Antibody variants against an AraC family transcriptional regulator

The target is an AraC family transcriptional regulator from Enterobacteriaceae, with this sequence: MSHQAIIQTLIEWIDEHIDQPLNIDVVAAKSGYSKWYLQRMFRAVMHQTLGDYIRQRRLLLAAEALRTTRRPIFDIAMDLGYVSQQTFSRVFRREFDRTPSDYRHNPSSMQATSY

The starting antibody Fv, numbered sequentially along each chain, was: VH: QVQLQQSDAELVKPGASVKISCKASGYTFSGPYMHWVKQKPEQGLEWIGYIIMSLDFTKYNEKFKGKATLTADKSSSTAYMQLNSLTSEDSAVYFCKMIPGDYWGQGTTLTVSS VL: DIVMTQSQKFMSTSLGNRVSVTCKASQNVDNEVAWFQQKPGQSPKTLIYSASNRASGVPDRFTGSGSGTDFTLTINNVQSEDLAEYFCQQHDNYPWTFGGGTKLEIK

Structure prediction before any mutation:
């Protein structure tokens, strides 16, 4: 079984369980590999760390929740494992160039491309 | 076995517009980023921007704002780049690149000629 | 914008030799540099990510080194299939920027 096949299967599992506490210990236990070997495989296939992938996925889920629900921003942040809404807002702005509140009110800010 | 299939080469006149497609298949992750890169012969590569296909969120290199428009159709897993007001400076090979996993399309050659 | 400079546009070598391709960033980019190989008529292929990590399937004769502003791709025991252009790229900050490329010719 190739490293790519193993990591693709693991990504499917991660995406299905993204709303739960996922640290390297939990993911390693699911995969049956040591933490060190799992990180090595993941980096070789995905060109990023497992932690970075999970963080990226959670930010995308946050953006979707902001667009499609009226859930308080605090609740979205806590469900995604952030220690505070302030921390969540900082990380979100770095990725999406605007605060969660601004994003909720102007999701696809470039509705049409100006020329 | 992730594959990115780009649309065929284009020969167009100055002032026209063109829309290049990039169809993704064989991936299992949700929310891929689709980046676009320009490569001119004997020149380096330039990053144009990206679209997050699941969110229809875009980020552009300032150099390409007004020139390029990135869109996506989630149902067909296809990203598009439209280039407007074409000049000879737009003649290049354009690549799509998907992350995570760092996958490249085969490239689409655009020739702008009178 | 961060400028990535590859001072050598062309390099020529013989089979079995060692070559080094250099890349300099206009500011500190930590280890956020990737190296790509592009063979004639093909798409780029990632060789190295995070300055020194080989991508899956890349032979161990390719090594990356450096941090901060100075980066090197070293090809040991050059093979005929290494005829390609090599680009560095920083992903520390947007916009992503690429070096101008170094074409390797095999005698």
């Amino acid at each position: 079984m190739s490293h790519q096949a193993i990591i693709q299967t693991l990504i499917e599992w991660i995406d299905e369980h993204i709303d739960q506490p996922l640290n390297i210990d939990v993911v390693a236990a699911k995969s049956g590999y040591s933490k060190w070997y799992l990180q090595r495989m993941f980096r070789a296939v995905m060109h990023q760390t497992l932690g970075d992938y999970i963080r990226q996925r959670r930010l995308l889920l946050a953006a979707e929740a902001l667009r499609t629900t009226r859930r308080p921003i605090f609740d979205i942040a806590m469900d995604l494992g952030y220690v505070s809404q302030q921390t969540f807002s900082r990380v979100f702005r770095r990725e999406f160039d605007r605060t969660p509140s601004d994003y909720r009110h102007n999701p696809s800010s470039m509705q049409a491309t100006s020329y | 076995q992730v594959q990115l299939q780009q649309s065929d080469a284009e020969l167009v006149k100055p002032g026209a517009s063109v829309k290049i497609s990039c169809k993704a298949s064989g991936y299992t992750f949700s929310g891929p980023y689709m980046h676009w890169v320009k490569q001119k012969p004997e020149q380096g590569l330039e990053w144009i921007g990206y679209i997050i296909m699941s969110l229809d969120f875009t980020k552009y290199n300032e150099k390409f704002k007004g020139k390029a428009t990135l869109t996506a159709d989630k149902s067909s897993s296809t990203a598009y780049m439209q280039l407007n007001s074409l000049t000879s400076e737009d003649s290049a090979v354009y690549f799509c690149k998907m992350i995570p996993g760092d996958y490249w399309g085969q490239g689409t050659t655009l020739t702008v000629s009178s | 914008d961060i400028v990535m400079t590859q001072s050598q546009k062309f390099m020529s070598t013989s089979l079995g030799n060692r070559v080094s391709v250099t890349c300099k960033a206009s500011q500190n980019v930590d280890n956020e540099v990737a190296w790509f190989q592009q063979k004639p008529g093909q798409s780029p292929k990632t060789l190295i990510y995070s300055a020194s990590n080989r991508a899956s399937g890349v032979p161990d004769r390719f090594t990356g080194s450096g941090s901060g502003t100075d980066f090197t791709l070293t090809i040991n025991n050059v093979q005929s299939e290494d005829l390609a252009e090599y680009f560095c790229q920083q992903h520390d900050n947007y916009p992503w920027t690429f070096g101008g490329g170094t074409k390797l010719e095999i005698k």

All structures and changes in binding described here were computed, not measured.

The first variant carried H:S30K (H: and L: mark the antibody's heavy and light chains; target residues have no prefix). In CDR-H1, the serine had hydrogen-bonded to R57 through both side chain and backbone. Predicted binding was improved, and this variant became the current lead. The lysine lay against D15 and R57, while new hydrogen bonds joined H:T28 to the backbone of Q8 and the backbone of H:G101 to that of M46. A long, positive side chain may suit the acidic D15, although no salt bridge appeared.

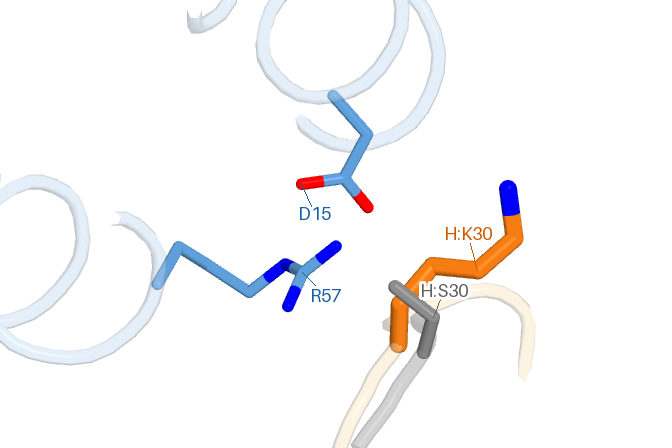
H:S30K beside D15 and R57, with the old side chain gray, the new one orange and target residues blue. The close-ups each come from a single predicted structure, whose polar contacts are dashed; the discussion ignores those that don't recur across predictions.

Next, H:G31L was paired with H:P100M. The glycine had only grazed R57 and L60, and the proline, in CDR-H3, had rested on M46 and Y53. This pair underperformed badly in silico, and the complex could not be modelled reliably. Leucine may have lacked room, or CDR-H3 may have needed proline's rigidity.

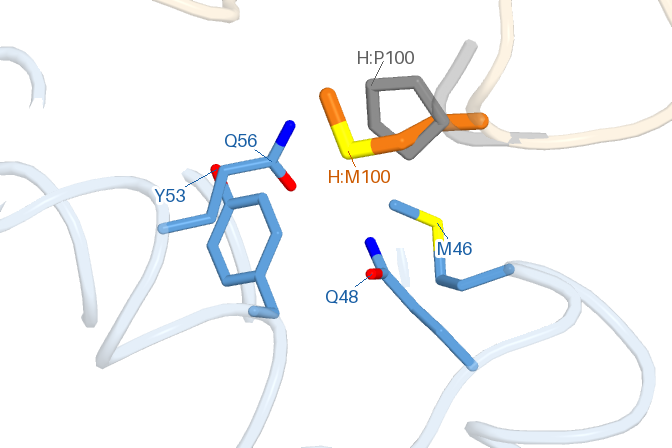
H:P100M overlaid on the lead's complex, near M46, Y53 and Q56.

H:I52Y and H:L55N altered CDR-H2. H:I52 had touched L60, while H:L55 had nestled among L60, A63, E64 and F96, its backbone hydrogen-bonded to R67. The variant was far inferior by the score, with no dependable binding geometry. A bulky tyrosine and a polar asparagine could each have disturbed this largely hydrophobic patch.

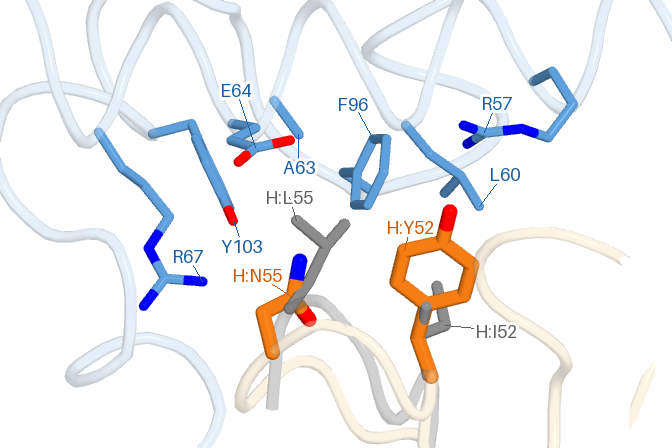
H:I52Y and H:L55N overlaid on the lead's complex, near L60, A63, R67 and F96.

The following variant combined H:Y33W with H:D102N. The tyrosine had leaned on Q56 and hydrogen-bonded to E95; the aspartate had touched and hydrogen-bonded to H47. Predicted binding was essentially unchanged, and neither replacement was kept. Tryptophan retained the E95 bond and also reached L60, while asparagine bonded to the backbone of H47. H:Y50, H:K59 and L:Y94 gained bonds to E95, but CDR-H1 lost contacts with Q8, E12 and D15, so gains and losses may have cancelled.

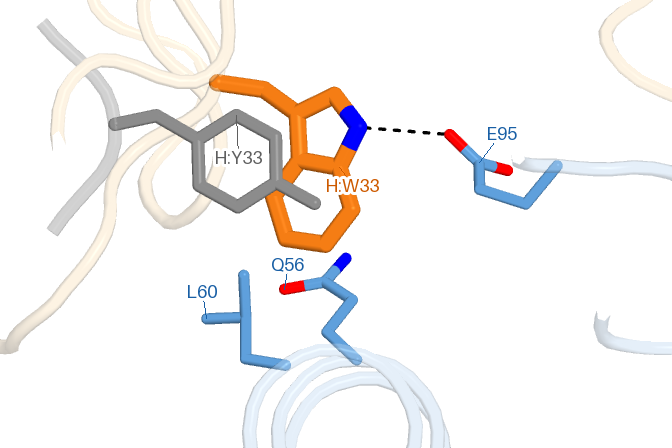
H:Y33W with Q56, L60 and E95.

H:Y33V took the same tyrosine away from Q56 and E95. It came with L:Y49N, at a framework tyrosine that had lain against R43 and H47 and hydrogen-bonded to the backbone of R43. Predicted binding was sharply reduced, and the antibody could not be placed with confidence. Valine cannot bond to E95 through its side chain, but either replacement could have been responsible.

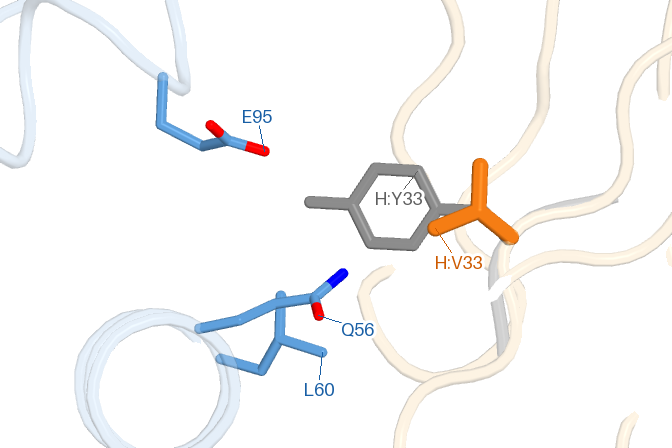
H:Y33V overlaid on the lead's complex, near Q56, L60 and E95.

L:Y49N was then tried alone, again removing the ring from R43 and H47. It too fell far below the current lead in silico and gave no trustworthy complex. The lead apparently depended on that ring, and the previous result therefore said little about valine.

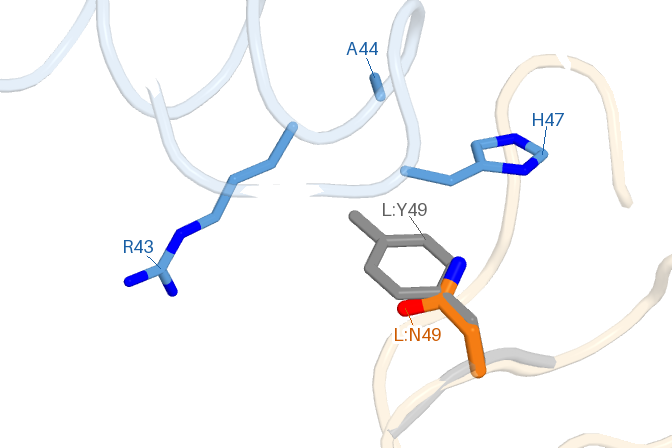
L:Y49N overlaid on the lead's complex, near R43, A44 and H47.

H:F57H and H:P100Q replaced the phenylalanine that met F96 and the proline that met M46 and Y53. By the score this variant was much inferior, and its placement was uncertain. Both replacements brought polar groups to nonpolar contacts, a plausible cost that could not be assigned to either one.

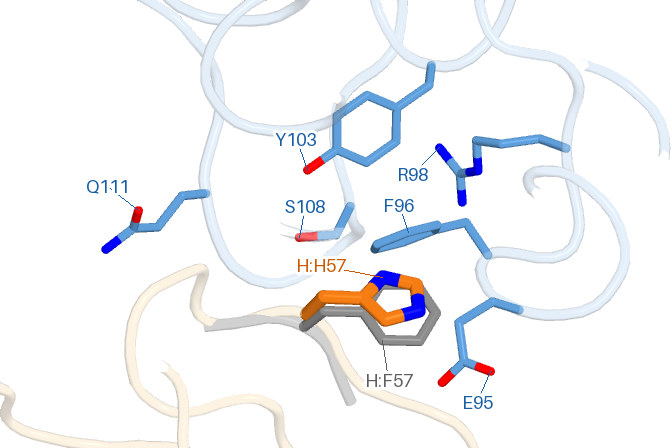
H:F57H near E95, F96 and Y103.

H:L55I changed the leucine among L60, A63, E64 and F96, and H:G101S changed the glycine whose backbone bonded to M46. Together they greatly reduced predicted binding, leaving no reliable structure. Modest replacements can still matter: isoleucine branches nearer the backbone than leucine, and serine disfavors some backbone angles open to glycine.

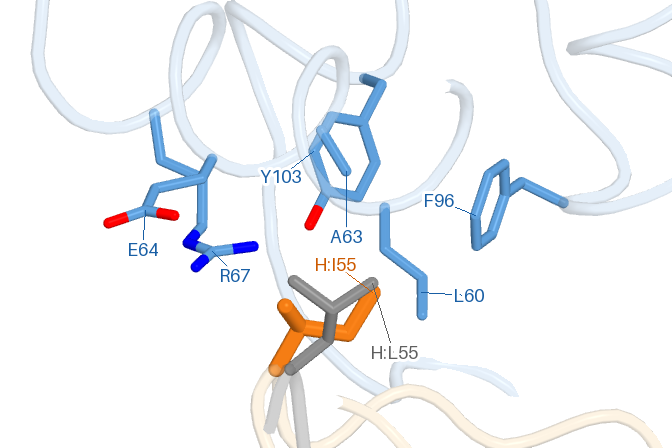
H:L55I near L60, A63, E64 and F96.

With H:K30T, the lysine lying against D15 and R57 gave way to threonine. The variant underperformed in silico, so lysine stayed. Threonine hydrogen-bonded to R57 much as serine had, and its backbone also bonded to D15. However, the bonds from H:T28 to the Q8 backbone and from H:G101 to M46 vanished, as did a contact between H:F29 and Y53. Lysine had now outscored both small hydroxyl residues, perhaps by seating the wider interface better.

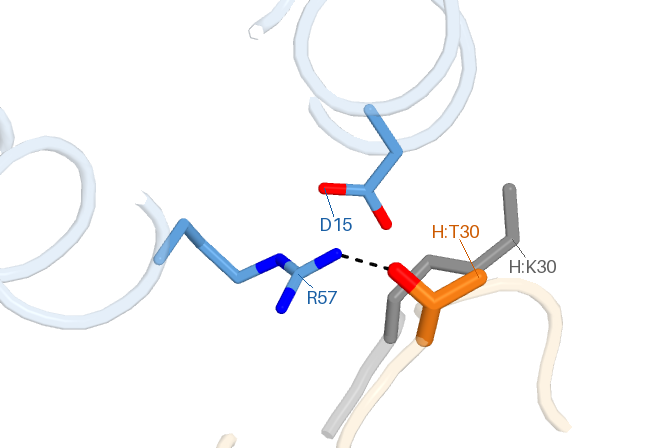
H:K30T with D15 and R57.

H:F57I, at the phenylalanine touching F96, was then combined with L:Y49N, at the tyrosine against R43 and H47. The pair outperformed the current lead in silico, and both were carried forward. The antibody shifted on the target. Isoleucine touched F96 and Y103, the H:L55 backbone bonded to Y103, and H:D56 reached S109. The asparagine kept the R43 backbone bond and the H47 contact, while L:N53 now met R43; CDR-H1 lost some contacts with Q8, E12 and Y53. Because L:Y49N alone had scored so poorly, isoleucine probably allowed a seating in which the ring was dispensable. H:F57I was never tried alone.

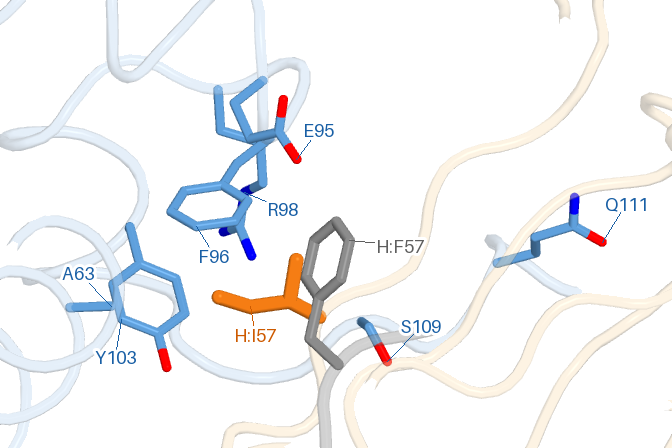
H:F57I near F96, Y103 and S109.

H:I51H replaced a CDR-H2 isoleucine that had no persistent contact with the target. Predicted binding was improved, making this the current lead. The histidine made no lasting contact either, so the contacts did not explain the gain; an effect on loop shape was one possibility.

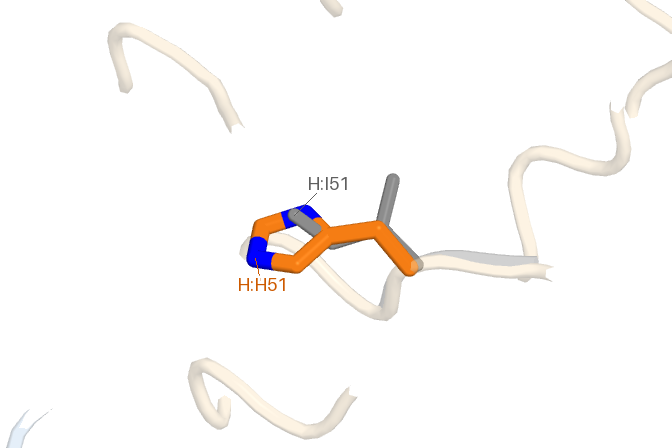
H:I51H, with no target residue close enough to show.

H:Y27N and H:S54V followed, at a tyrosine with no regular target contact and a serine that only brushed R67. The variant was level with the current lead by the score and was set aside. Neither new residue engaged the target consistently, suggesting that these positions were peripheral.

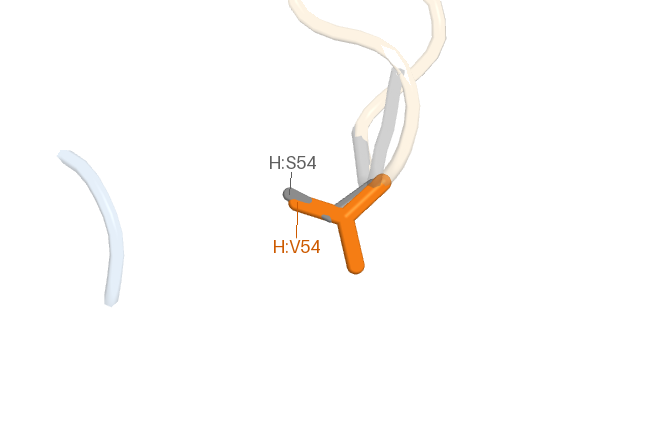
H:S54V, with no target residue near enough to be drawn.

In the next variant, H:Y33Q removed the ring that lay on Q56, L60 and E95 and bonded to E95, while H:G101N replaced the glycine bonded to M46. Predicted binding was heavily reduced, and no convincing complex emerged. Glutamine can donate hydrogen bonds but lacks a broad aromatic face, and asparagine may have strained CDR-H3. Their effects could not be separated.

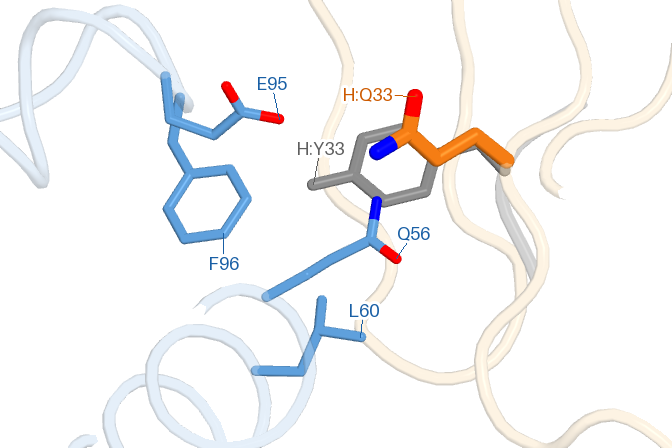
H:Y33Q overlaid on the lead's complex, near Q56, L60, E95 and F96.

H:Y50W enlarged a CDR-H2 tyrosine that had hydrogen-bonded to the backbone of E95. This single replacement was far inferior by the score. Tryptophan pressed against E95 and F96 without making that bond, and L:Y94 lost its contact with E95. The site seemed to need a precisely placed hydroxyl more than extra ring surface.

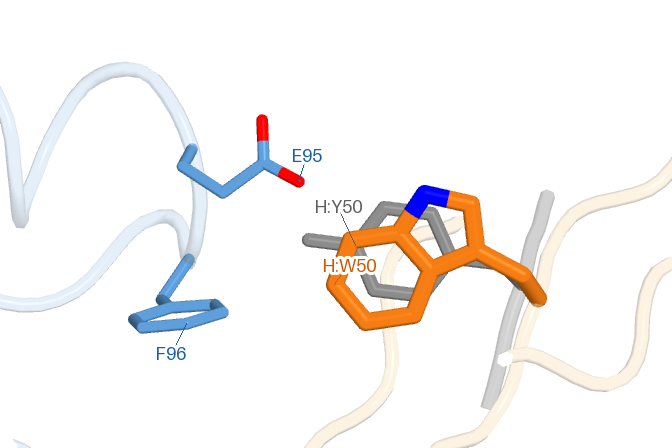
H:Y50W with E95 and F96.

L:S56G trimmed a CDR-L2 serine that had touched A44 and shared a backbone hydrogen bond with it. Predicted binding held steady, and serine was retained. Glycine preserved the bond, while H:D56 traded its close contact with S109 for a bond from its backbone. The serine side chain apparently contributed little.

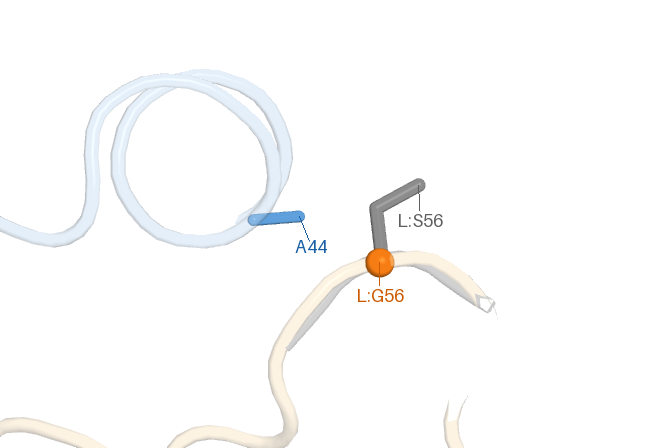
L:S56G beside A44.

L:A55M, at an alanine lightly touching A44 and H47, was paired with L:D92Y, at a CDR-L3 aspartate with no stable target contact. The variant underperformed in silico and was dropped. Methionine made fuller contact with A44 and H47, and tyrosine did not engage the target, but L:R54 came close to R40. Repulsion between these arginines may have outweighed the added packing.

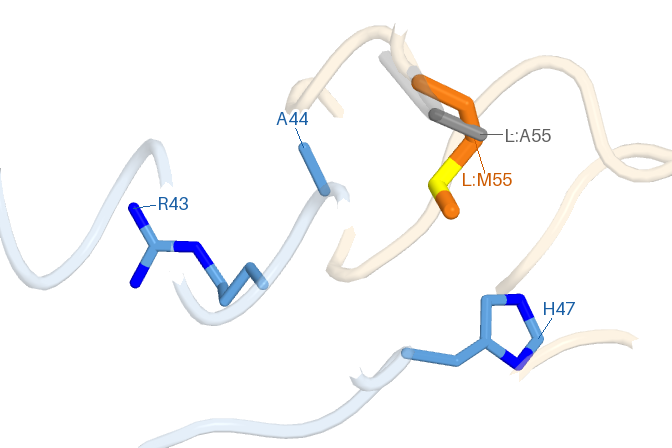
L:A55M with R43, A44 and H47.

The best design overall carried H:S30K, H:I51H, H:F57I and L:Y49N. It had a confidently modelled interface and was far superior to the starting antibody by the score. Its sequence was: VH: QVQLQQSDAELVKPGASVKISCKASGYTFKGPYMHWVKQKPEQGLEWIGYHIMSLDITKYNEKFKGKATLTADKSSSTAYMQLNSLTSEDSAVYFCKMIPGDYWGQGTTLTVSS VL: DIVMTQSQKFMSTSLGNRVSVTCKASQNVDNEVAWFQQKPGQSPKTLINSASNRASGVPDRFTGSGSGTDFTLTINNVQSEDLAEYFCQQHDNYPWTFGGGTKLEIK

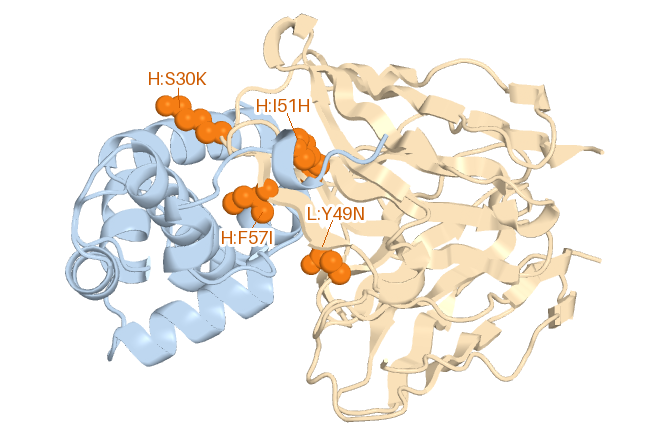
The final complex, with the target pale blue, the antibody pale orange and side chains that differ from the start as orange spheres.

For this target, the predictions favor aliphatic side chains at H:I52, H:L55 and H:I57, covering L60, A63, F96 and Y103. They favor hydrogen-bonding aromatics around E95: H:Y33, where tryptophan was tolerated in a pair, H:Y50, where it was not, and L:Y94. Nearby, H:K59 supplies a salt bridge to D97. At R43 through H47, they favor backbone hydrogen bonds and compact residues, including H:P100, H:G101 and L:S56, with L:N49 supported only alongside H:I57. H:K30 and H:H51 are also preferred, although neither held a steady contact in the final model.

The predictions argue against polar replacements on the hydrophobic patch, losing the ring at H:Y33, altering H:P100 or H:G101, and bringing positive charge toward R40. These warnings rest on paired replacements, so they remain tentative for any single position.